Substitutions in a nanobody against a Bacteroidota peptidyl-prolyl isomerase

The target was a peptidyl-prolyl cis-trans isomerase from Bacteroidota, possibly a single domain of it: MTESGSGLRYMIYEEGNGLTAKKGILATINYSIKVITGDIVYSSRQDGPLTFIVGKGEVISGLEEGILLLNVGDKAKFIIPSHLAYGLVGDGNLIPAKTTLIYDIELLNLKQPN

The starting binder was this nanobody, numbered sequentially along the chain: QVQLQESGGGLVQAGGSLRLSCAASGNVPSIRIMGWYRQAPGKERELVAGINRVGDAKYADSVKGRFTISRDNAKNTVYLQMNSLKPEDTAVYYCAVNTHPLLISLDVFAYWGQGTQVTVSS

Modelled complex:
């Protein structure tokens, strides 16, 4: 795995051939999220794919950084320390305080916002 | 999906108070972000306040210090306490929620209520 200056660790394990994500664009992703020592806590299989505007703080900062590394069609794993995730308090649900997360991400599509 | 039921709107004199509430129901295990938008006639819908499950809140500058957002996670209910109301606060107030577990922004919403009228007379 590669580690960035923020402490985000990542590996692109399947490469697509599409456009690269950039700030200001709508990205659609499949995902599964687990705590580093546990089972999957959230997945797009249950919640559906997520569409969000890159660079607007709509998702945790680890994913904001990670998505910029991806092309459409990529599948990647991110290990996201808590300071890039839900920090000292968690998400008030299934993610505890001070928890490192594993995001398994497929970038499905990029589209200009209307 | 998600059904939102607002209540607590009405007519009030300037300087008065109202408390809005909105209960969310449907096929979701938990509501991530809850909030309020408002729309006055001829104006764009604007954020009033948003709140996450741990109590972090965001307010529009125009309501800071006068309005307080809160929520009851067990009831999937969000509240807006509106104090020191002004005629400029007259609008339809919409409950809004986001259920997506990855979204953390306090001002991005996916589901909207029908709205409740708030009218502040001078």
């Amino acid at each position: 795995m590669t580690e960035s200056g923020s402490g985000l660790r990542y590996m692109i394990y399947e490469e697509g051939n599409g456009l690269t994500a950039k700030k200001g664009i709508l990205a659609t992703i499949n995902y599964s999220i687990k705590v580093i020592t546990g089972d999957i806590v959230y997945s797009s299989r249950q919640d559906g794919p997520l569409t969000f505007i890159v660079g607007k703080g709509e998702v945790i900062s680890g994913l904001e950084e990670g998505i910029l590394l991806l092309n459409v069609g990529d599948k990647a794993k991110f290990i996201i320390p808590s300071h890039l995730a839900y920090g000292l308090v968690g998400d008030g649900n299934l993610i505890p305080a001070k928890t490192t997360l594993i995001y398994d991400i497929e970038l499905l599509n990029l589209k200009q916002p209307n | 999906q998600v059904q939102l039921q607002e209540s607590g709107g009405g007519l009030v004199q300037a300087g008065g108070s109202l408390r809005l509430s909105c209960a969310a129901s449907g096929n979701v295990p938990s509501i991530r972000i809850m909030g309020w938008y408002r729309q006055a006639p001829g104006k764009e819908r604007e954020l009033v306040a948003g709140i996450n499950r741990v109590g972090d809140a965001k307010y529009a500058d125009s309501v800071k210090g006068r309005f307080t957002i809160s929520r009851d996670n067990a009831k999937n209910t969000v509240y807006l306490q509106m104090n020191s109301l002004k005629p400029e606060d007259t609008a339809v107030y919409y409950c809004a929620v986001n259920t997506h577990p990855l979204l953390i922004s306090l001002d991005v919403f996916a589901y909207w209520g029908q709205g409740t009228q708030v009218t502040v007379s001078s």

All structures here came from a model, and the effects on binding were predicted from them rather than measured.

The first candidate changed the binder's arginine 32 to leucine, arginine 53 to threonine and valine 108 to tyrosine. It was a poorer predicted binder than the starting design, which remained the reference. In CDR1, Leu32 lay against target Asn93 but could not replace arginine's hydrogen bond to target Tyr42. In CDR2, Thr53 stayed beside target Gly92, with its hydrogen bond moving from that backbone to Asp91's. In CDR3, Tyr108 lost valine's contact with target Glu58. Any of these could have contributed.

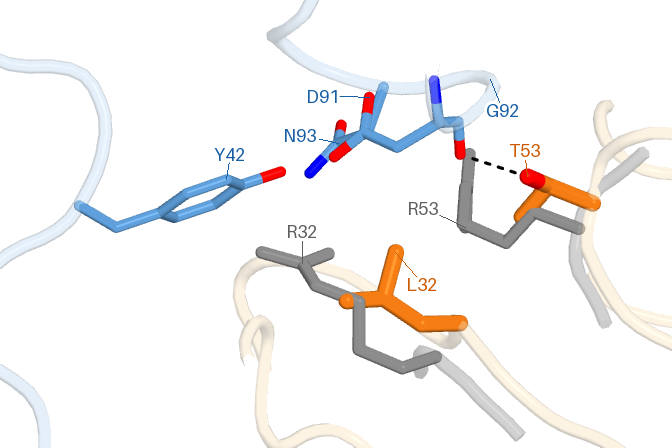
Arginine 53 to threonine and arginine 32 to leucine near target Tyr42, Asp91, Gly92 and Asn93, with old side chains gray, new ones orange and target residues blue. Here and below, any dashes link polar atoms that lie close in one sampled model; the text goes by what most predictions agree on, which may be fewer bonds.

Next came arginine 53 to phenylalanine, histidine 100 to arginine and serine 105 to lysine. Predicted affinity was far lower, and the model could not place the binder reliably. In the reference, CDR3's His100 hydrogen-bonded to target Tyr31 and rested against Leu50, while Ser105 touched target Glu58. Long, charged side chains may have fitted poorly there, but the cause could not be isolated.

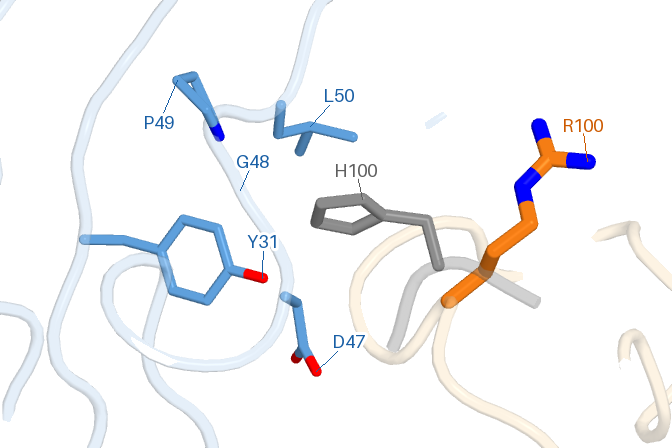
Histidine 100 to arginine, with target Tyr31, Asp47, Pro49 and Leu50.

Leucine 102 to phenylalanine, tried alone, was predicted to be severely damaging. This CDR3 leucine had sat among the target's Tyr31, Ile33 and Leu50, and the variant gave no trustworthy complex. Both side chains are hydrophobic, so the site probably cared about shape as well as greasiness.

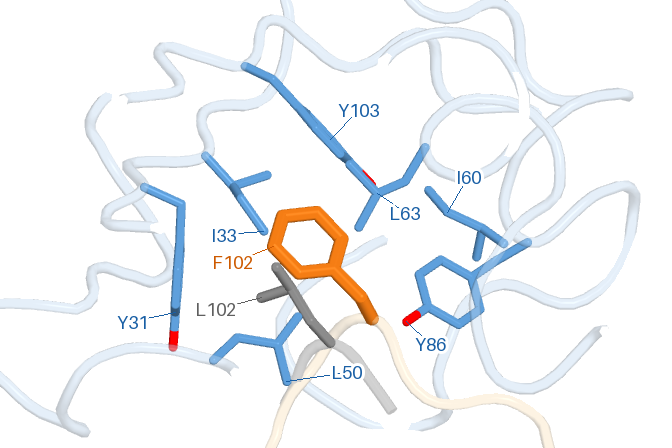
Leucine 102 to phenylalanine, with target Tyr31, Ile33, Leu50 and Tyr86.

Arginine 53 to tyrosine, also alone, made a much poorer predicted binder, again with an uncertain binding position. Arginine had lain along target Gly92 and hydrogen-bonded to its backbone. A rigid ring may follow that exposed loop less easily than a flexible polar chain.

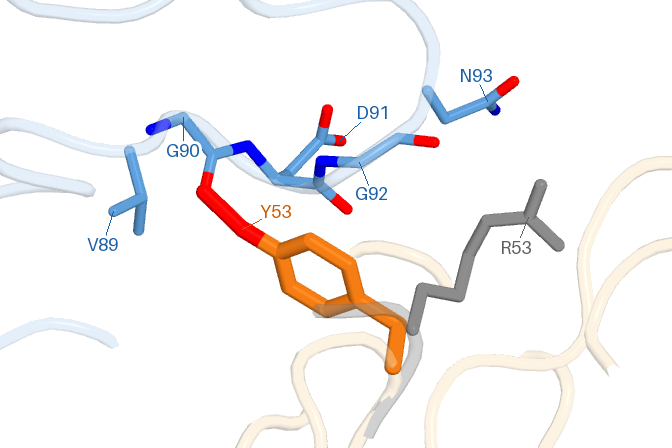
Arginine 53 to tyrosine beside the target loop from Val89 to Asn93.

With leucine 103 to isoleucine, predicted affinity was higher, and this candidate became the reference. Leucine had touched target Leu50 and Glu58, whereas isoleucine kept only Leu50. Elsewhere, binder Arg32 gained contact with target Asp91. Branching nearer the backbone may have steadied CDR3, though the contacts alone did not explain the gain.

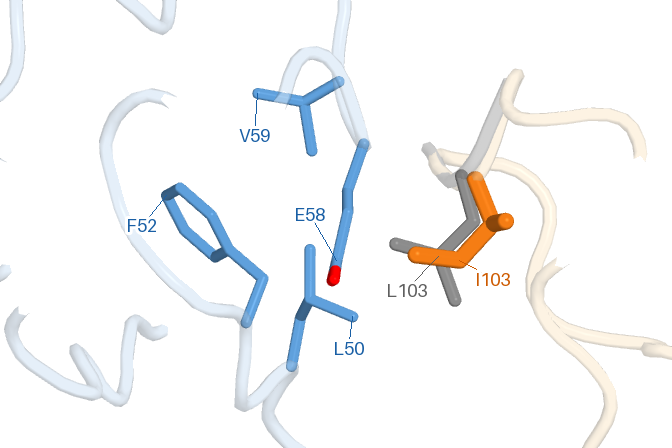
Leucine 103 to isoleucine, with target Leu50, Phe52, Glu58 and Val59.

The following candidate combined arginine 53 to tryptophan, valine 54 to leucine and proline 101 to threonine. The set was predicted to be very damaging, and no dependable complex emerged. Previously, Arg53 and Val54 had met target Gly92 and Val89, and CDR3's Pro101 had met target Tyr42 and Asp47. The result fitted a dislike of rings at 53, although the other substitutions could have shared the blame.

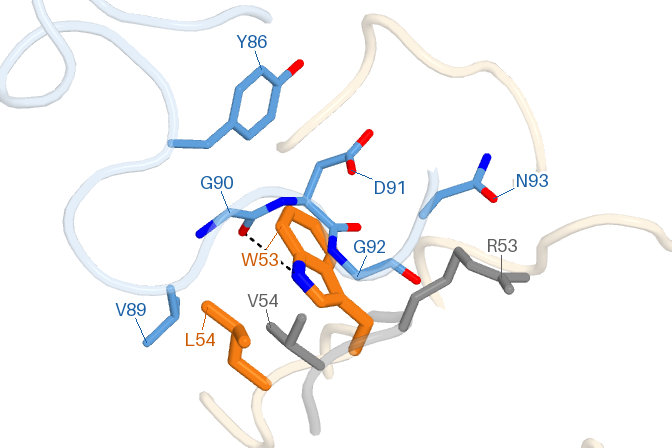
Arginine 53 to tryptophan and valine 54 to leucine, with target Tyr86 and Val89 through Asn93.

Arginine 32 to leucine, proline 101 to leucine and leucine 102 to asparagine together gave a far poorer predicted binder, which could not be positioned with confidence. Leucine could not supply Arg32's hydrogen bond to target Tyr42 or its salt bridge with Asp91. The candidate also gave up proline's rigidity and put a polar amide where Leu102 had made hydrophobic contacts, so several explanations were plausible.

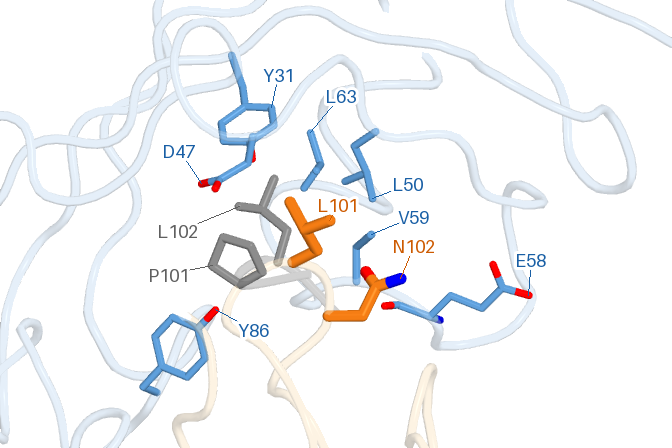
Leucine 102 to asparagine and proline 101 to leucine, with target Tyr31, Asp47, Leu50 and Tyr86.

Another candidate carried arginine 53 to glutamine, isoleucine 104 to valine and serine 105 to alanine. These were predicted to be advantageous, and all three passed into the new reference. Gln53 lost the hydrogen bond to target Gly92 and only grazed that loop. Val104 preserved isoleucine's backbone hydrogen bond with target Glu58 and its contacts with Val59, Ile60 and Tyr86. Where serine had by then only brushed the target, Ala105 settled against Glu58 and formed a backbone-to-backbone hydrogen bond with it. Binder Ser30 regained a hydrogen bond to target Asn93, while Arg32 lost some contact with Asp91. Smaller side chains may have let CDR3 lie closer, but none was tested separately.

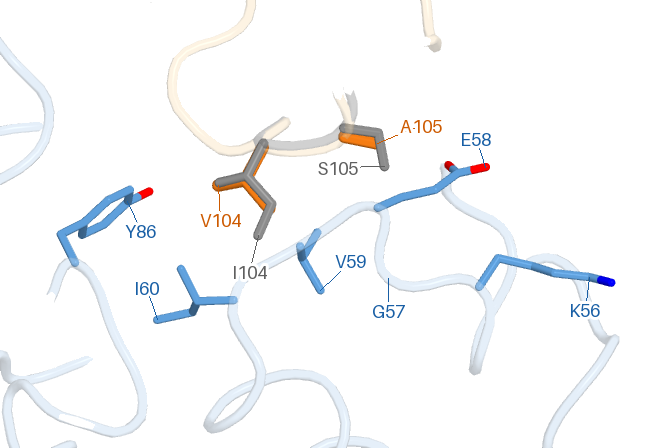
Isoleucine 104 to valine and serine 105 to alanine, with target Gly57, Glu58, Val59, Ile60 and Tyr86.

Histidine 100 to phenylalanine lowered predicted affinity. The new ring touched target Asp47, Pro49 and Leu50, but lacked a polar atom for histidine's hydrogen bond to target Tyr31. Binder Leu102 picked up target Tyr103, and binder Ser30 lost its bond to Asn93. Histidine's polar link was apparently worth more than the new nonpolar contacts.

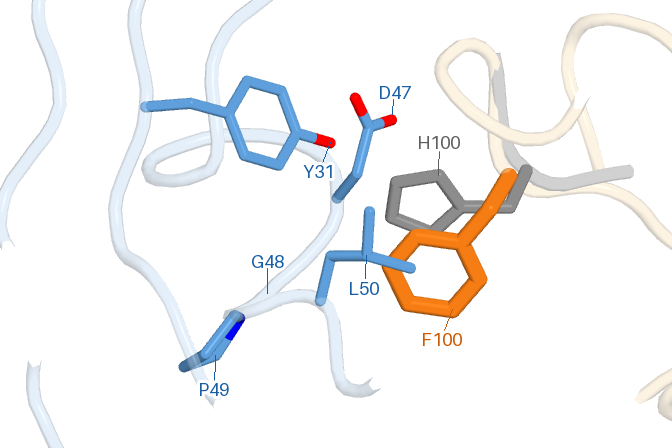
Histidine 100 to phenylalanine, with target Tyr31, Asp47, Pro49 and Leu50.

Changing arginine 32 to lysine, valine 54 to proline and proline 101 to phenylalanine produced a much poorer predicted binder. Lys32 kept the salt bridge with target Asp91 and bonded to its backbone, but lost Tyr42 and Asn93. Pro54 still touched target Val89, and Phe101 added target Tyr31 to proline's contacts. Binder Ser30's hydrogen bond disappeared. These modest shifts did not clearly account for so large a drop.

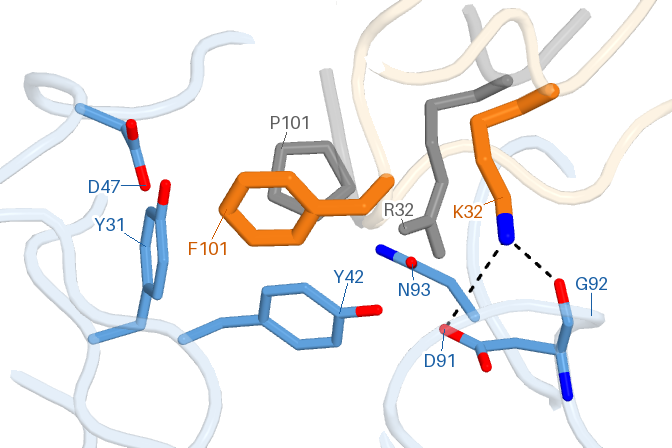
Proline 101 to phenylalanine and arginine 32 to lysine, with target Tyr31, Tyr42, Asp47 and Asp91.

Arginine 32 to lysine was then joined by histidine 100 to phenylalanine and leucine 102 to glutamine. Predicted affinity fell sharply. Lys32 made no salt bridge this time, and Phe100 again lacked the hydrogen bond to target Tyr31. Gln102 kept leucine's partners, reached target Val59, Leu63 and Tyr103, and formed a backbone bond with Ile60, but burying its amide may have been costly. Binder Pro101 and Val104 also lost target Asp47 and Tyr86, respectively.

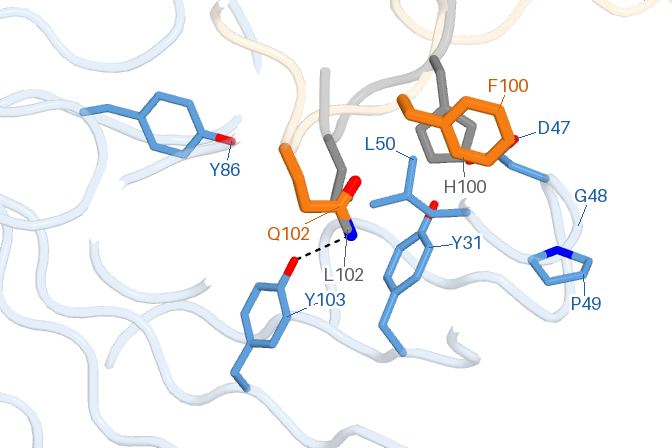
Leucine 102 to glutamine and histidine 100 to phenylalanine, with target Tyr31, Leu50, Tyr86 and Tyr103.

Proline 101 to threonine, leucine 102 to isoleucine and isoleucine 103 to phenylalanine were predicted to be highly damaging as a group. The model found no convincing way to seat the binder. This stretch had covered target Tyr42, Asp47, Tyr31, Ile33 and Leu50, and reshaping three neighbors at once perhaps spoiled the loop's fit.

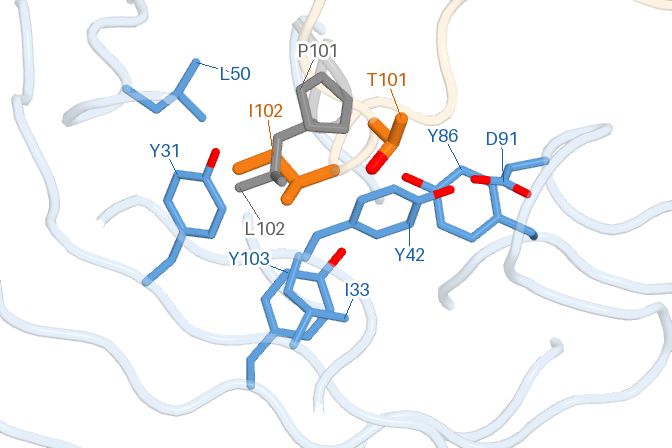
Leucine 102 to isoleucine and proline 101 to threonine, with target Tyr31, Ile33, Tyr42 and Leu50.

A candidate with proline 29 to arginine, proline 101 to methionine and phenylalanine 109 to methionine was a better predicted binder and took over as the reference. In CDR1, Pro29 had made no lasting contact, whereas Arg29 formed a salt bridge with target Asp47. Met101 kept target Tyr42 but left Asp47, and neither residue at 109 steadily touched the target. Binder Arg32 lost its hydrogen bond to Tyr42. The new charge pair was a plausible source of the gain, though it was not isolated.

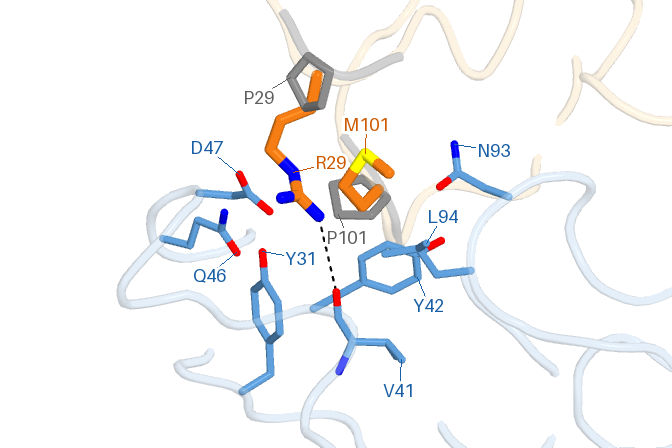
Proline 101 to methionine and proline 29 to arginine, with target Tyr31, Tyr42, Gln46 and Asp47.

With serine 30 to threonine, arginine 32 to glutamate and leucine 102 to phenylalanine, predicted affinity was much lower. Thr30 kept the bond to target Asn93 and added Tyr42 and Leu94. Phe102 reached further, to target residues including Ile60, Leu63 and Tyr103, and binder Gln53 and Thr99 gained hydrogen bonds. However, Glu32 replaced a salt bridge with a like charge beside target Asp91, and binder Arg29 lost its bridge to Asp47. The added contacts seemingly could not offset this, and Phe102 had already fared badly alone.

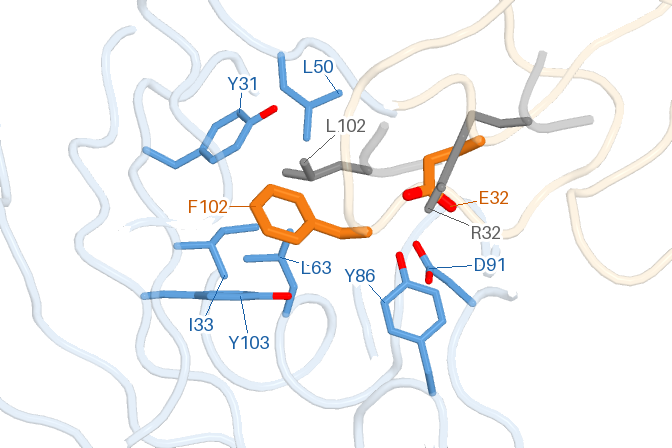
Leucine 102 to phenylalanine and arginine 32 to glutamate, with target Tyr31, Ile33, Leu63, Asp91 and Tyr103.

Serine 30 to aspartate gave a poorer predicted binder. Both residues hydrogen-bonded to target Asn93, so the contacts offered no explanation. A negative charge may have been unwelcome on a target surface bearing Asp47 and Asp91.

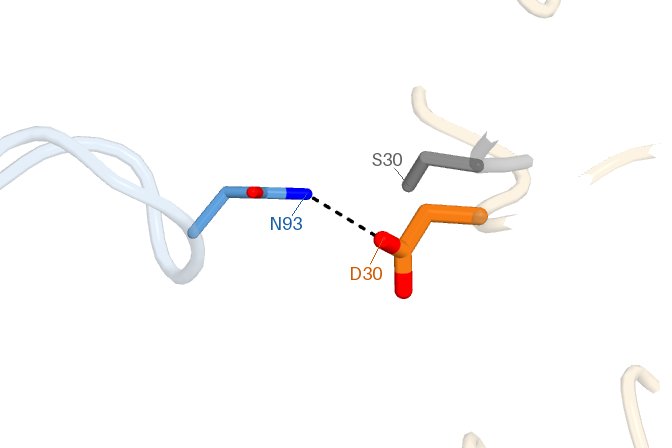
Serine 30 to aspartate beside target Asn93.

Serine 30 to arginine, leucine 102 to isoleucine and isoleucine 103 to leucine were together predicted to be strongly damaging. Arg30 traded the bond to target Asn93 for contact with Tyr42 and a salt bridge with Asp47, which binder Arg29 lost. Ile102 added target Leu63 and Tyr103, Leu103 recovered target Glu58, and binder Arg32, His100 and Met101 gained interactions too. Still, the Asp47 bridge had merely changed hands, and the favorable substitution at 103 had been undone, which may explain part of the drop.

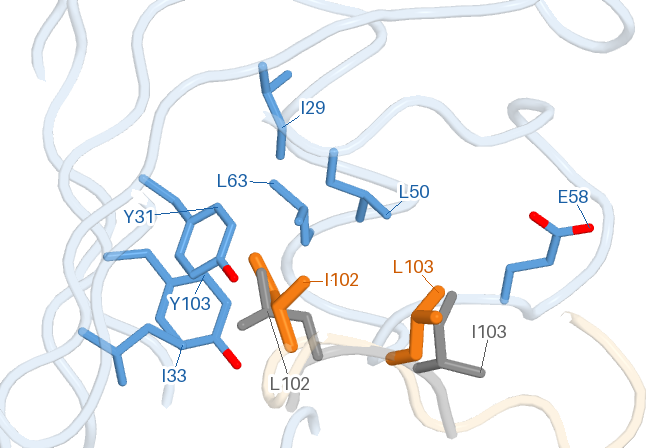
Leucine 102 to isoleucine and isoleucine 103 to leucine, with target Tyr31, Ile33, Leu50, Glu58 and Leu63.

The best design therefore carried Arg29, Gln53, Met101, Ile103, Val104, Ala105 and Met109. It was a far better predicted binder than the start, with a confidently modelled interface.

Its sequence was: QVQLQESGGGLVQAGGSLRLSCAASGNVRSIRIMGWYRQAPGKERELVAGINQVGDAKYADSVKGRFTISRDNAKNTVYLQMNSLKPEDTAVYYCAVNTHMLIVALDVMAYWGQGTQVTVSS

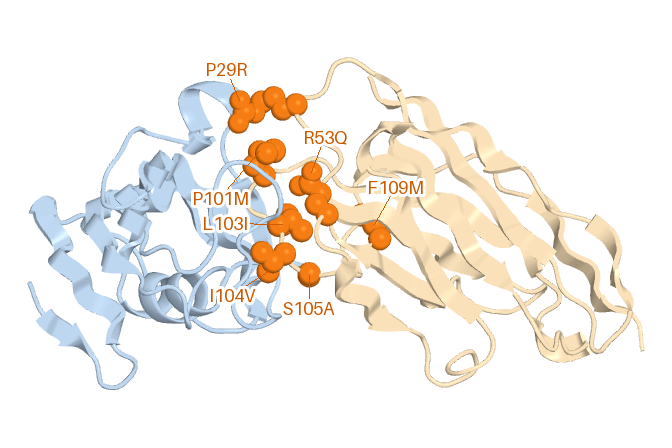
The final complex, with the target pale blue, the binder pale orange and side chains that differ from the start as orange spheres.

For this target, the predictions favored a hydrophobic CDR3 with well-placed hydrogen bonds. That meant histidine at 100 bonding to target Tyr31, leucine at 102 among target Tyr31, Ile33 and Leu50, and isoleucine at 103 against target Leu50. The best design also had methionine at 101 on target Tyr42, valine at 104 against target Val59, Ile60 and Tyr86, and valine at 108 on target Glu58. The backbones of Val104 and the small Ala105 bonded to that same glutamate. In CDR1, the predictions favored arginines at 29 and 32, facing target Asp47 and Asp91, and serine at 30 for target Asn93.

They argued against aromatic rings at 53, phenylalanine at 100 and acidic side chains at 30 or 32. Every candidate that replaced Leu102 had much lower predicted affinity, even when the new residue touched more of the target, although only phenylalanine was tested alone.